Target: octanoyltransferase from a Pseudobdellovibrionaceae bacterium, with the sequence MTELIFFNMGLVDYSVALDKQLELVEQVHLNPKKEYIILCKHPEVVTLGRSSKENDLFAWDGNVLEVSRGGRATYHGPSQIVIYPIVNLKNSHSLFGAQDVTGFLRTLENSLIDFLKLYEINAQGKSIQKNKTAEKEETGVWIGSKKIASLGIAVKKWVTYHGAAINIHNDPMAYRGMNPCGFSNQIMTSLESMVNHSLDESQITNQLQAILSKKFCKETT

Starting minibinder: MAKFYIWDIEVDDDGDLDFQIGPGPEDDEDDIKRSKEQFKEALEKLKDKDPEQAQKLYDQFEKDF

Predicted starting complex, target first:
Amino acid sequence: MTELIFFNMGLVDYSVALDKQLELVEQVHLNPKKEYIILCKHPEVVTLGRSSKENDLFAWDGNVLEVSRGGRATYHGPSQIVIYPIVNLKNSHSLFGAQDVTGFLRTLENSLIDFLKLYEINAQGKSIQKNKTAEKEETGVWIGSKKIASLGIAVKKWVTYHGAAINIHNDPMAYRGMNPCGFSNQIMTSLESMVNHSLDESQITNQLQAILSKKFCKETT
Amino acid sequence: MAKFYIWDIEVDDDGDLDFQIGPGPEDDEDDIKRSKEQFKEALEKLKDKDPEQAQKLYDQFEKDF
């Protein structure tokens, strides 16, 4: 029976959380009956993936880290909750089978969509802004033409790390002076901008954990 | 439905996989060609070691290449 363990690391430096992820990856590889999910936030940082372009940053004045992750530049900061599933894809789960990479990604994506539904927000796992001259589907969790969450996963020896980041609070400093994944930073939105009430972050963390626990367990309840 | 790309795929000596999944390098023809070659090389290595795993990867991502 696979055991799923949550770490809520609070506000933690990006590099410290990455070291923790890689430690857990090794543990899951050696003992696949234990899997983990980290929930955390980061101090402001832009990470540069291996496909980053010169114009991804144009006036960003904060910390920058080059990372081994594929993709372009992305942002993390205190207004955003980050989810790092450390899951062995060789295991079969209730919602996705063994070595079902796309099923894992859809499960993580649907966890965020279900979370947003608790706030009566209907999100989709692709951009609705397809226009006739640029018919491209863009990944992420989208509310109409705005992106509320980004997903990016790395896998080492079939064990996942990295994950998803969902924008919770309005933060006018977030994404400043950079183009996240090559988009204008004006496409980014947050949960707080979509509701008409204050948010309780402890409640949000509990809601995310409950949904993720249900979706990533071995048994459907 | 989200559209995800697999890239930077490598097969180690034990037959285990390292790779990235996400938006991918869809805006550069050279990056796309490189990703296709990496995927094909990984499938060739896997066919000898675990043909069922190779087929599962092919079925999931072949249409993206």

All structures and effects of sequence changes described here are computational predictions, not measurements.

## Mutant 1

Problem: What does Phe19Tyr do in the binder's third strand?

Solution: It ranks lower and is dropped. Tyrosine keeps contact with target Val101 and Val155 but loses Trp158. Its hydroxyl may suit these nonpolar surroundings poorly.

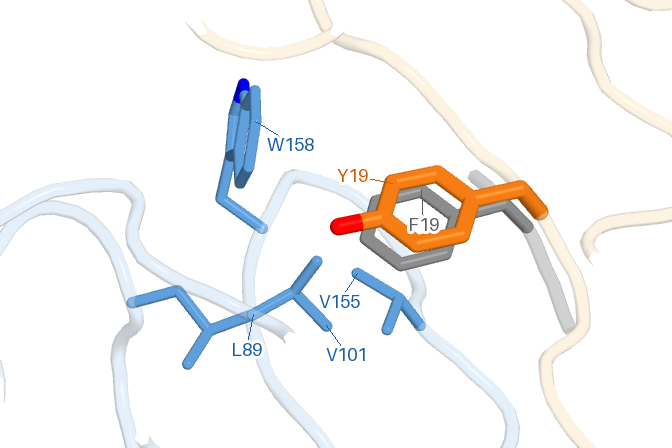
Phe19Tyr (old side chain gray, new orange) near target Val101, Val155 and Trp158 (blue). In every panel, a dashed line is a polar contact in that particular model; only those that persist from model to model count as bonds in the text.

## Mutant 2

Problem: How does Phe61Ile fare in the binder's second helix?

Solution: Computed binding goes down, so Phe61 stays. Its ring rests against target Val101 and Thr102, whereas isoleucine, probably too short, makes no steady contact.

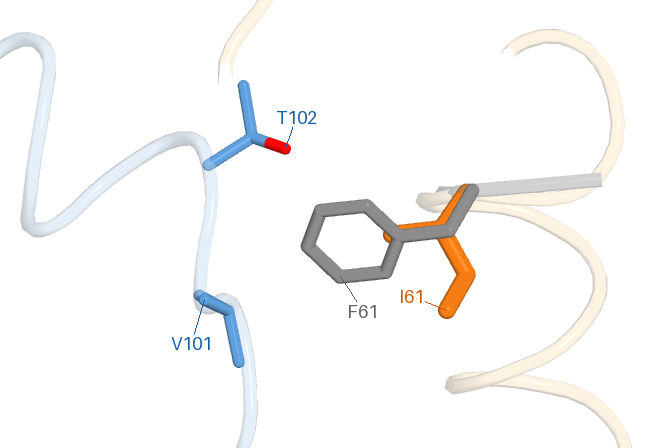
Phe61Ile beside target Val101 and Thr102.

## Mutant 3

Problem: What follows from Leu17Val in the binder's third strand?

Solution: It is expected to enhance affinity and becomes the parent sequence. Both residues touch target Trp158 and form backbone hydrogen bonds with it and Lys157. Valine favors strands, and its smaller size may make room for binder Leu57, which now also reaches Trp158.

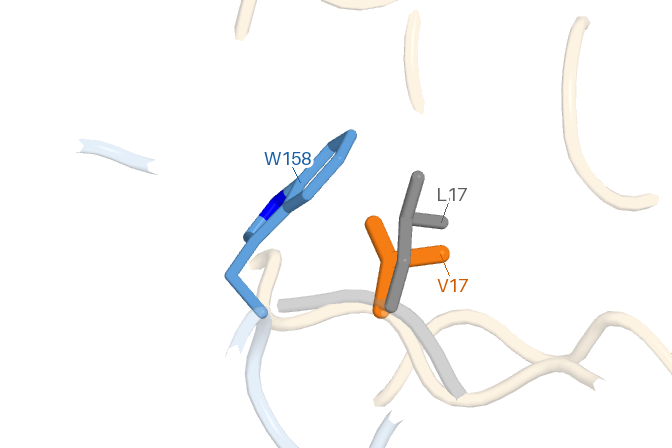
Leu17Val beside target Trp158.

## Mutant 4

Problem: What happens with Ala2Tyr + Phe19Trp, in the binder's opening loop and third strand?

Solution: The pair ranks far lower and is discarded. Ala2 nestles against target Lys126 and Glu137 through Thr139, with a backbone hydrogen bond to Gly125. Tyrosine loses that bond and lies against Arg106, Glu109 and Gly125 instead. Trp19 keeps phenylalanine's contacts. Added bulk at either position could be responsible.

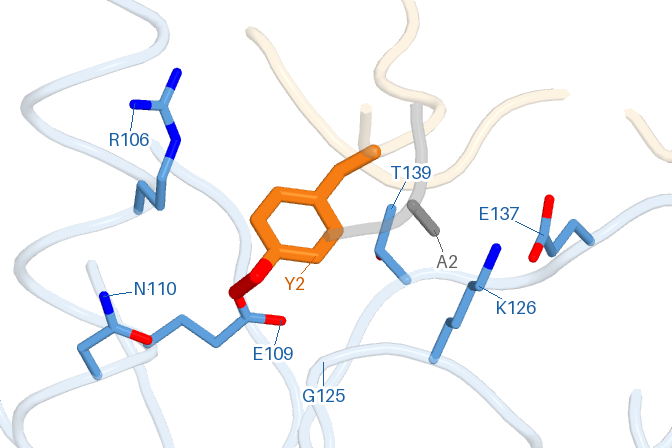
Ala2Tyr near target Arg106, Glu109, Gly125 and Thr139.

## Mutant 5

Problem: How does the binder respond to Phe19Leu in its third strand?

Solution: The change is predicted to be tolerated, with no gain, and is not kept. Like tyrosine, leucine retains target Val101 and Val155 but loses Trp158. Staying nonpolar therefore seems more important than being aromatic or reaching Trp158.

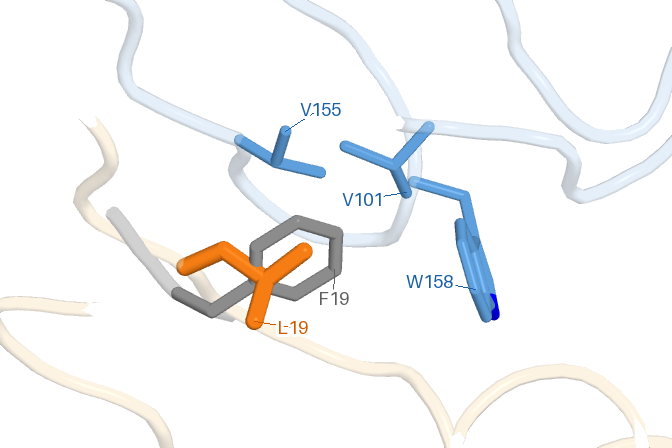
Phe19Leu near target Val101, Val155 and Trp158.

## Mutant 6

Problem: What is the effect of Gln60Leu in the binder's second helix?

Solution: It is expected to reduce affinity, so Gln60 remains. Glutamine hydrogen-bonds to the target backbone at Gln99, Val101 and Thr102. Leucine's hydrocarbon side chain cannot do this and merely touches Val101. Binder Phe61 also loses its contacts.

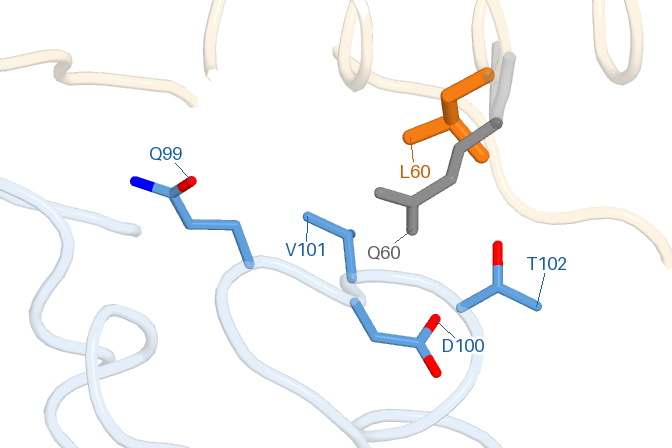
Gln60Leu beside target Gln99 through Thr102.

## Mutant 7

Problem: How does Gln20Ile + Pro23Glu, in the binder's third strand and the following loop, compare with the parent sequence?

Solution: It ranks higher and becomes the parent sequence. Ile20 keeps contact with target Arg69 and Ala154 but gives up a hydrogen bond to Gly70. Where Pro23 only grazes the target, glutamate forms a salt bridge with Lys147 and hydrogen bonds to the Gly140 and Leu151 backbone, despite approaching the negative Glu109. These bonds may help, as may isoleucine's preference for strands, but neither change is tested alone.

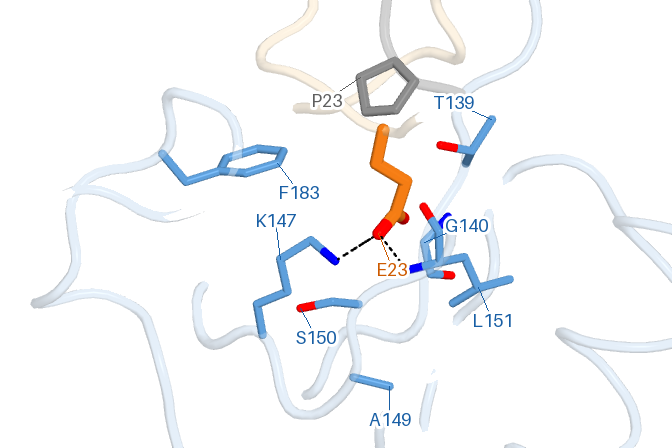
Pro23Glu near target Gly140, Lys147 and Leu151.

## Mutant 8

Problem: What does Ile21Leu do in the binder's third strand?

Solution: Computed binding falls, and Ile21 is retained. Leucine preserves the backbone hydrogen bond to target Ile153 but trades side-chain contact with Leu105 for Ile153. Losing Leu105 may account for the drop.

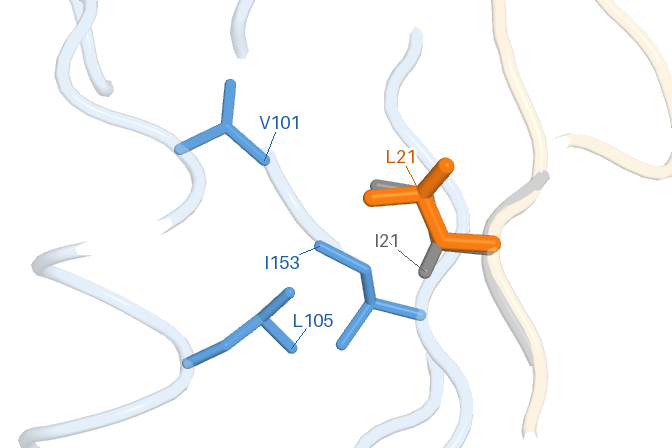
Ile21Leu near target Val101, Leu105 and Ile153.

## Mutant 9

Problem: What results from Glu26Pro + Arg34Ile, in a binder loop and the first helix?

Solution: The pair is predicted to be severely damaging and is rejected. Neither residue at position 26 steadily touches the target. Ile34 loses arginine's hydrogen bond to the target Ser51 backbone, though it also removes positive charge near Lys53 and Arg72. These contacts hardly explain so large a loss; proline might distort the loop.

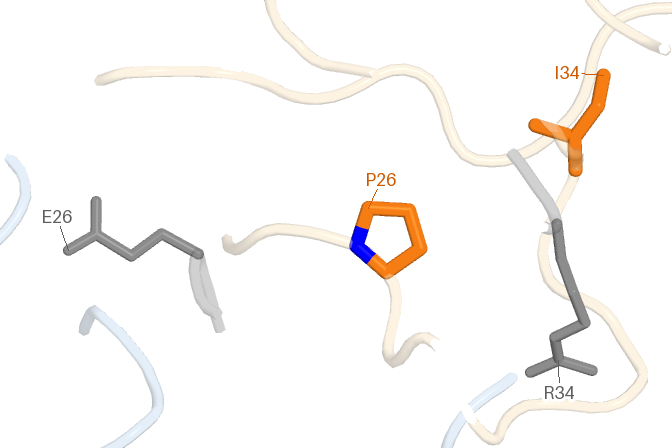
Glu26Pro + Arg34Ile, with the old binder overlaid on the new pose and no target residue close enough to draw.

## Mutant 10

Problem: How does Met1Arg + Gln60Ser, at the binder's amino terminus and in its second helix, perform?

Solution: Computed binding drops sharply, so neither change is kept. Position 1 leaves target Trp142, and arginine forms a salt bridge with Glu109 while approaching the positive Arg106. Ser60 still hydrogen-bonds around target Asp100 through Thr102 but no longer reaches Gln99. Charge repulsion, shorter reach or both could contribute.

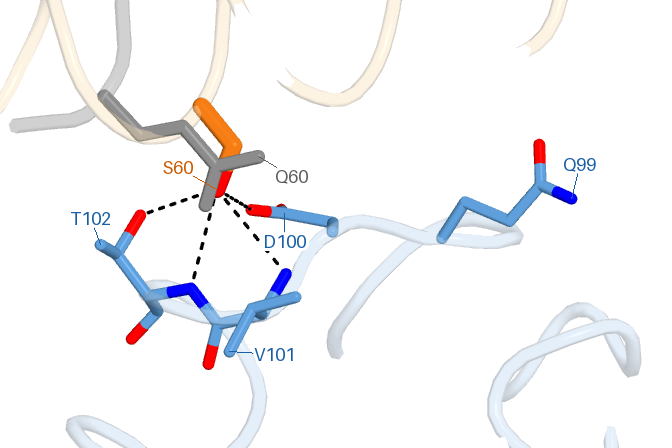
Gln60Ser beside target Gln99 through Thr102.

## Mutant 11

Problem: What happens when Gly24Phe + Pro25Lys alters the loop after the binder's third strand?

Solution: The mutant ranks lower and is set aside. Pro25's contacts with target Gly182 and Phe183 give way to glancing ones, and Phe24 only brushes Ser51. The binder repositions, perhaps because glycine and proline help shape this loop.

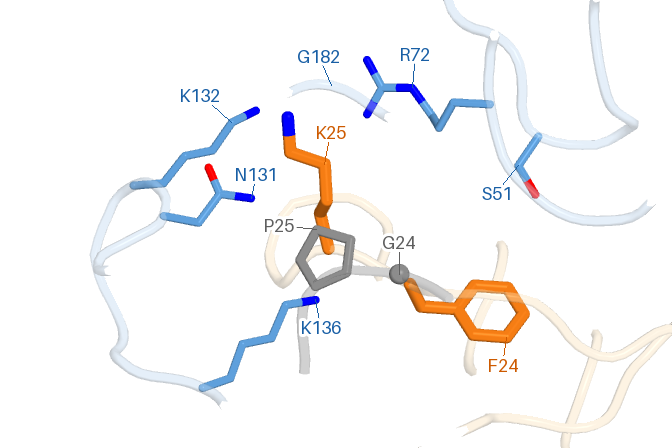
Gly24Phe + Pro25Lys near target Ser51, Arg72, Lys132 and Gly182, with the old binder overlaid on the new pose.

## Mutant 12

Problem: What does Trp7Gln + Val17Leu do in the binder's first and third strands?

Solution: Reduced affinity is expected, and the parent sequence stands. Trp7 covers target Ser51, Gly70 and Gly71, whereas glutamine offers only a hydrogen bond to Ser51. The binder shifts, and Leu17 engages Lys157 and Trp158, which Val17 only skims in the parent sequence. Leucine already ranked below valine here, so the lost ring cannot take sole blame.

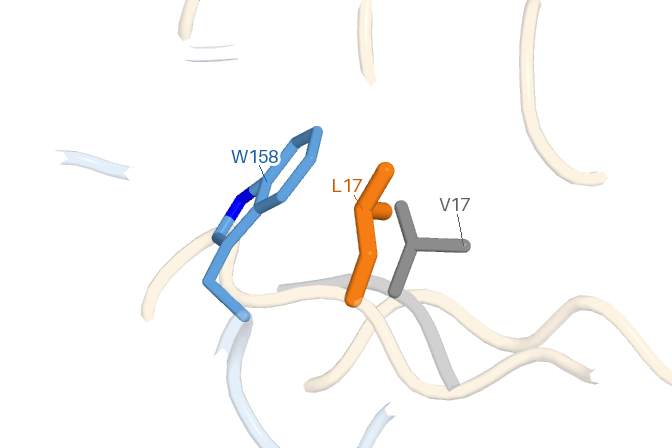
Val17Leu beside target Trp158.

## Mutant 13

Problem: How does Phe4Tyr + Gln53Ala, in the binder's opening loop and second helix, fare?

Solution: It is predicted to be advantageous and becomes the parent sequence. Tyr4 keeps the ring contacts with target Leu105, Thr139 and Leu151 and adds a hydrogen bond to Glu109, a natural partner for a hydroxyl. Ala53 still touches target Trp158 but loses glutamine's hydrogen bond to it. The binder also settles differently, and the gain cannot be assigned to either change alone.

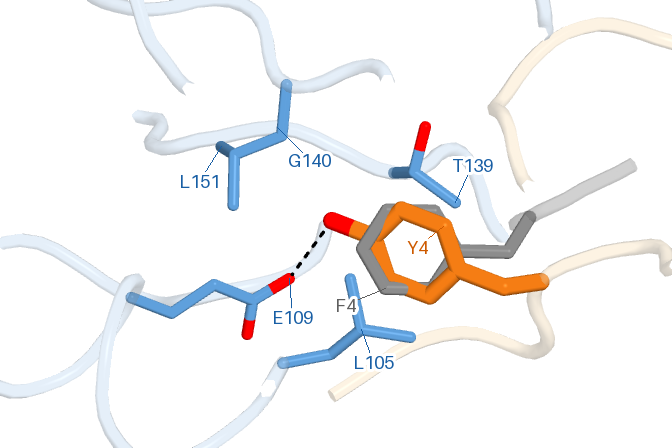
Phe4Tyr among target Leu105, Glu109, Thr139 and Leu151.

## Mutant 14

Problem: What follows from Ile21Leu + Ser35Ala in the binder's third strand and first helix?

Solution: Computed binding is essentially unchanged, and the pair is not adopted. Position 35 makes no steady target contact either way. This time Leu21 keeps target Val101 and Leu105 while adding Ile153. Retaining Leu105 may explain the difference from Mutant 8, although the background differs and Ser35Ala could contribute.

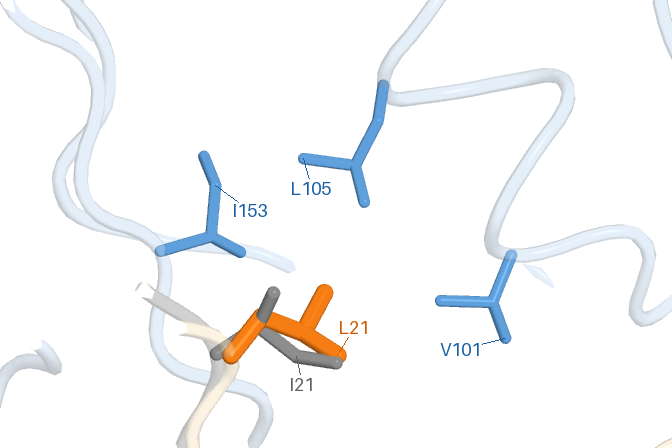
Ile21Leu among target Val101, Leu105 and Ile153.

## Mutant 15

Problem: What is the effect of Pro25Ser in the loop after the binder's third strand?

Solution: It ranks about level, so the parent sequence is kept. Pro25 now has no steady target contact, and serine's new hydrogen bond to target Lys53 brings no evident benefit. Proline itself appears dispensable in this background.

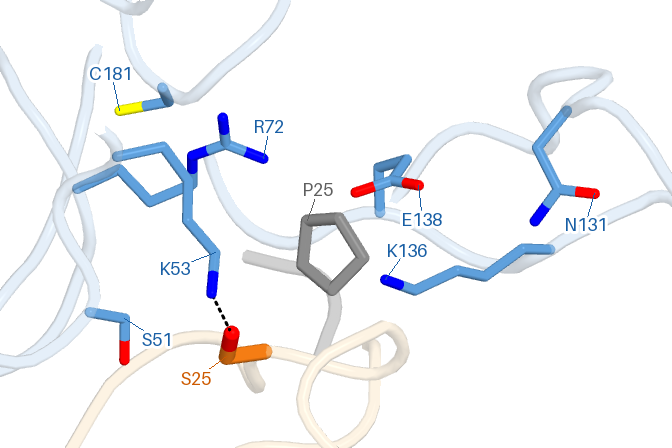
Pro25Ser near target Ser51, Lys53 and Arg72.

## What the target wants

Mutant 13 is the best design and ranks far above the start. It carries Phe4Tyr + Leu17Val + Gln20Ile + Pro23Glu + Gln53Ala: MAKYYIWDIEVDDDGDVDFIIGEGPEDDEDDIKRSKEQFKEALEKLKDKDPEAAQKLYDQFEKDF

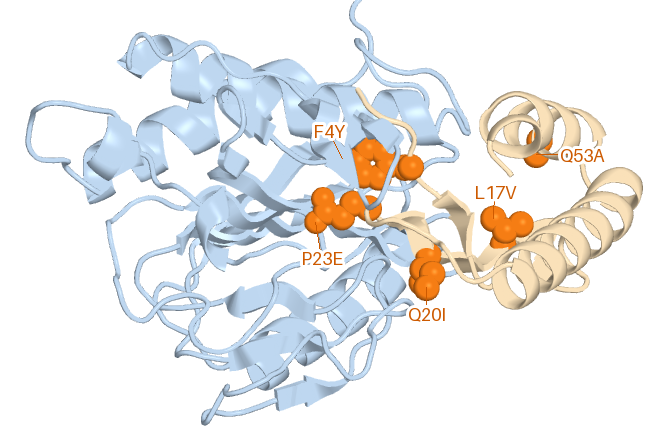
The final complex, with the target pale blue, the binder pale orange and the changed side chains as orange spheres.

The predictions favor a binder strand, residues 17 to 21, whose backbone pairs with the target between Ile153 and Trp158. It works best with valine at 17, phenylalanine or leucine at 19, and a nonpolar residue at 21 that reaches target Leu105.

In the binder's second helix, they favor Gln60 for hydrogen bonding to the target backbone and Phe61 against target Val101 and Thr102. In the opening loop, the best design places a small Ala2 by target Gly125 and Tyr4 between target Leu151 and Glu109. Support for binder Tyr4, Ala53, Ile20 and Glu23 comes only from paired changes, and Glu23's bonds do not persist in the final model.

The predictions argue against tyrosine at binder position 19, leucine at 60 and isoleucine at 61. The largest losses come from pairs that add bulk at 2 and 19, combine Pro26 with Ile34, or combine Arg1 with Ser60.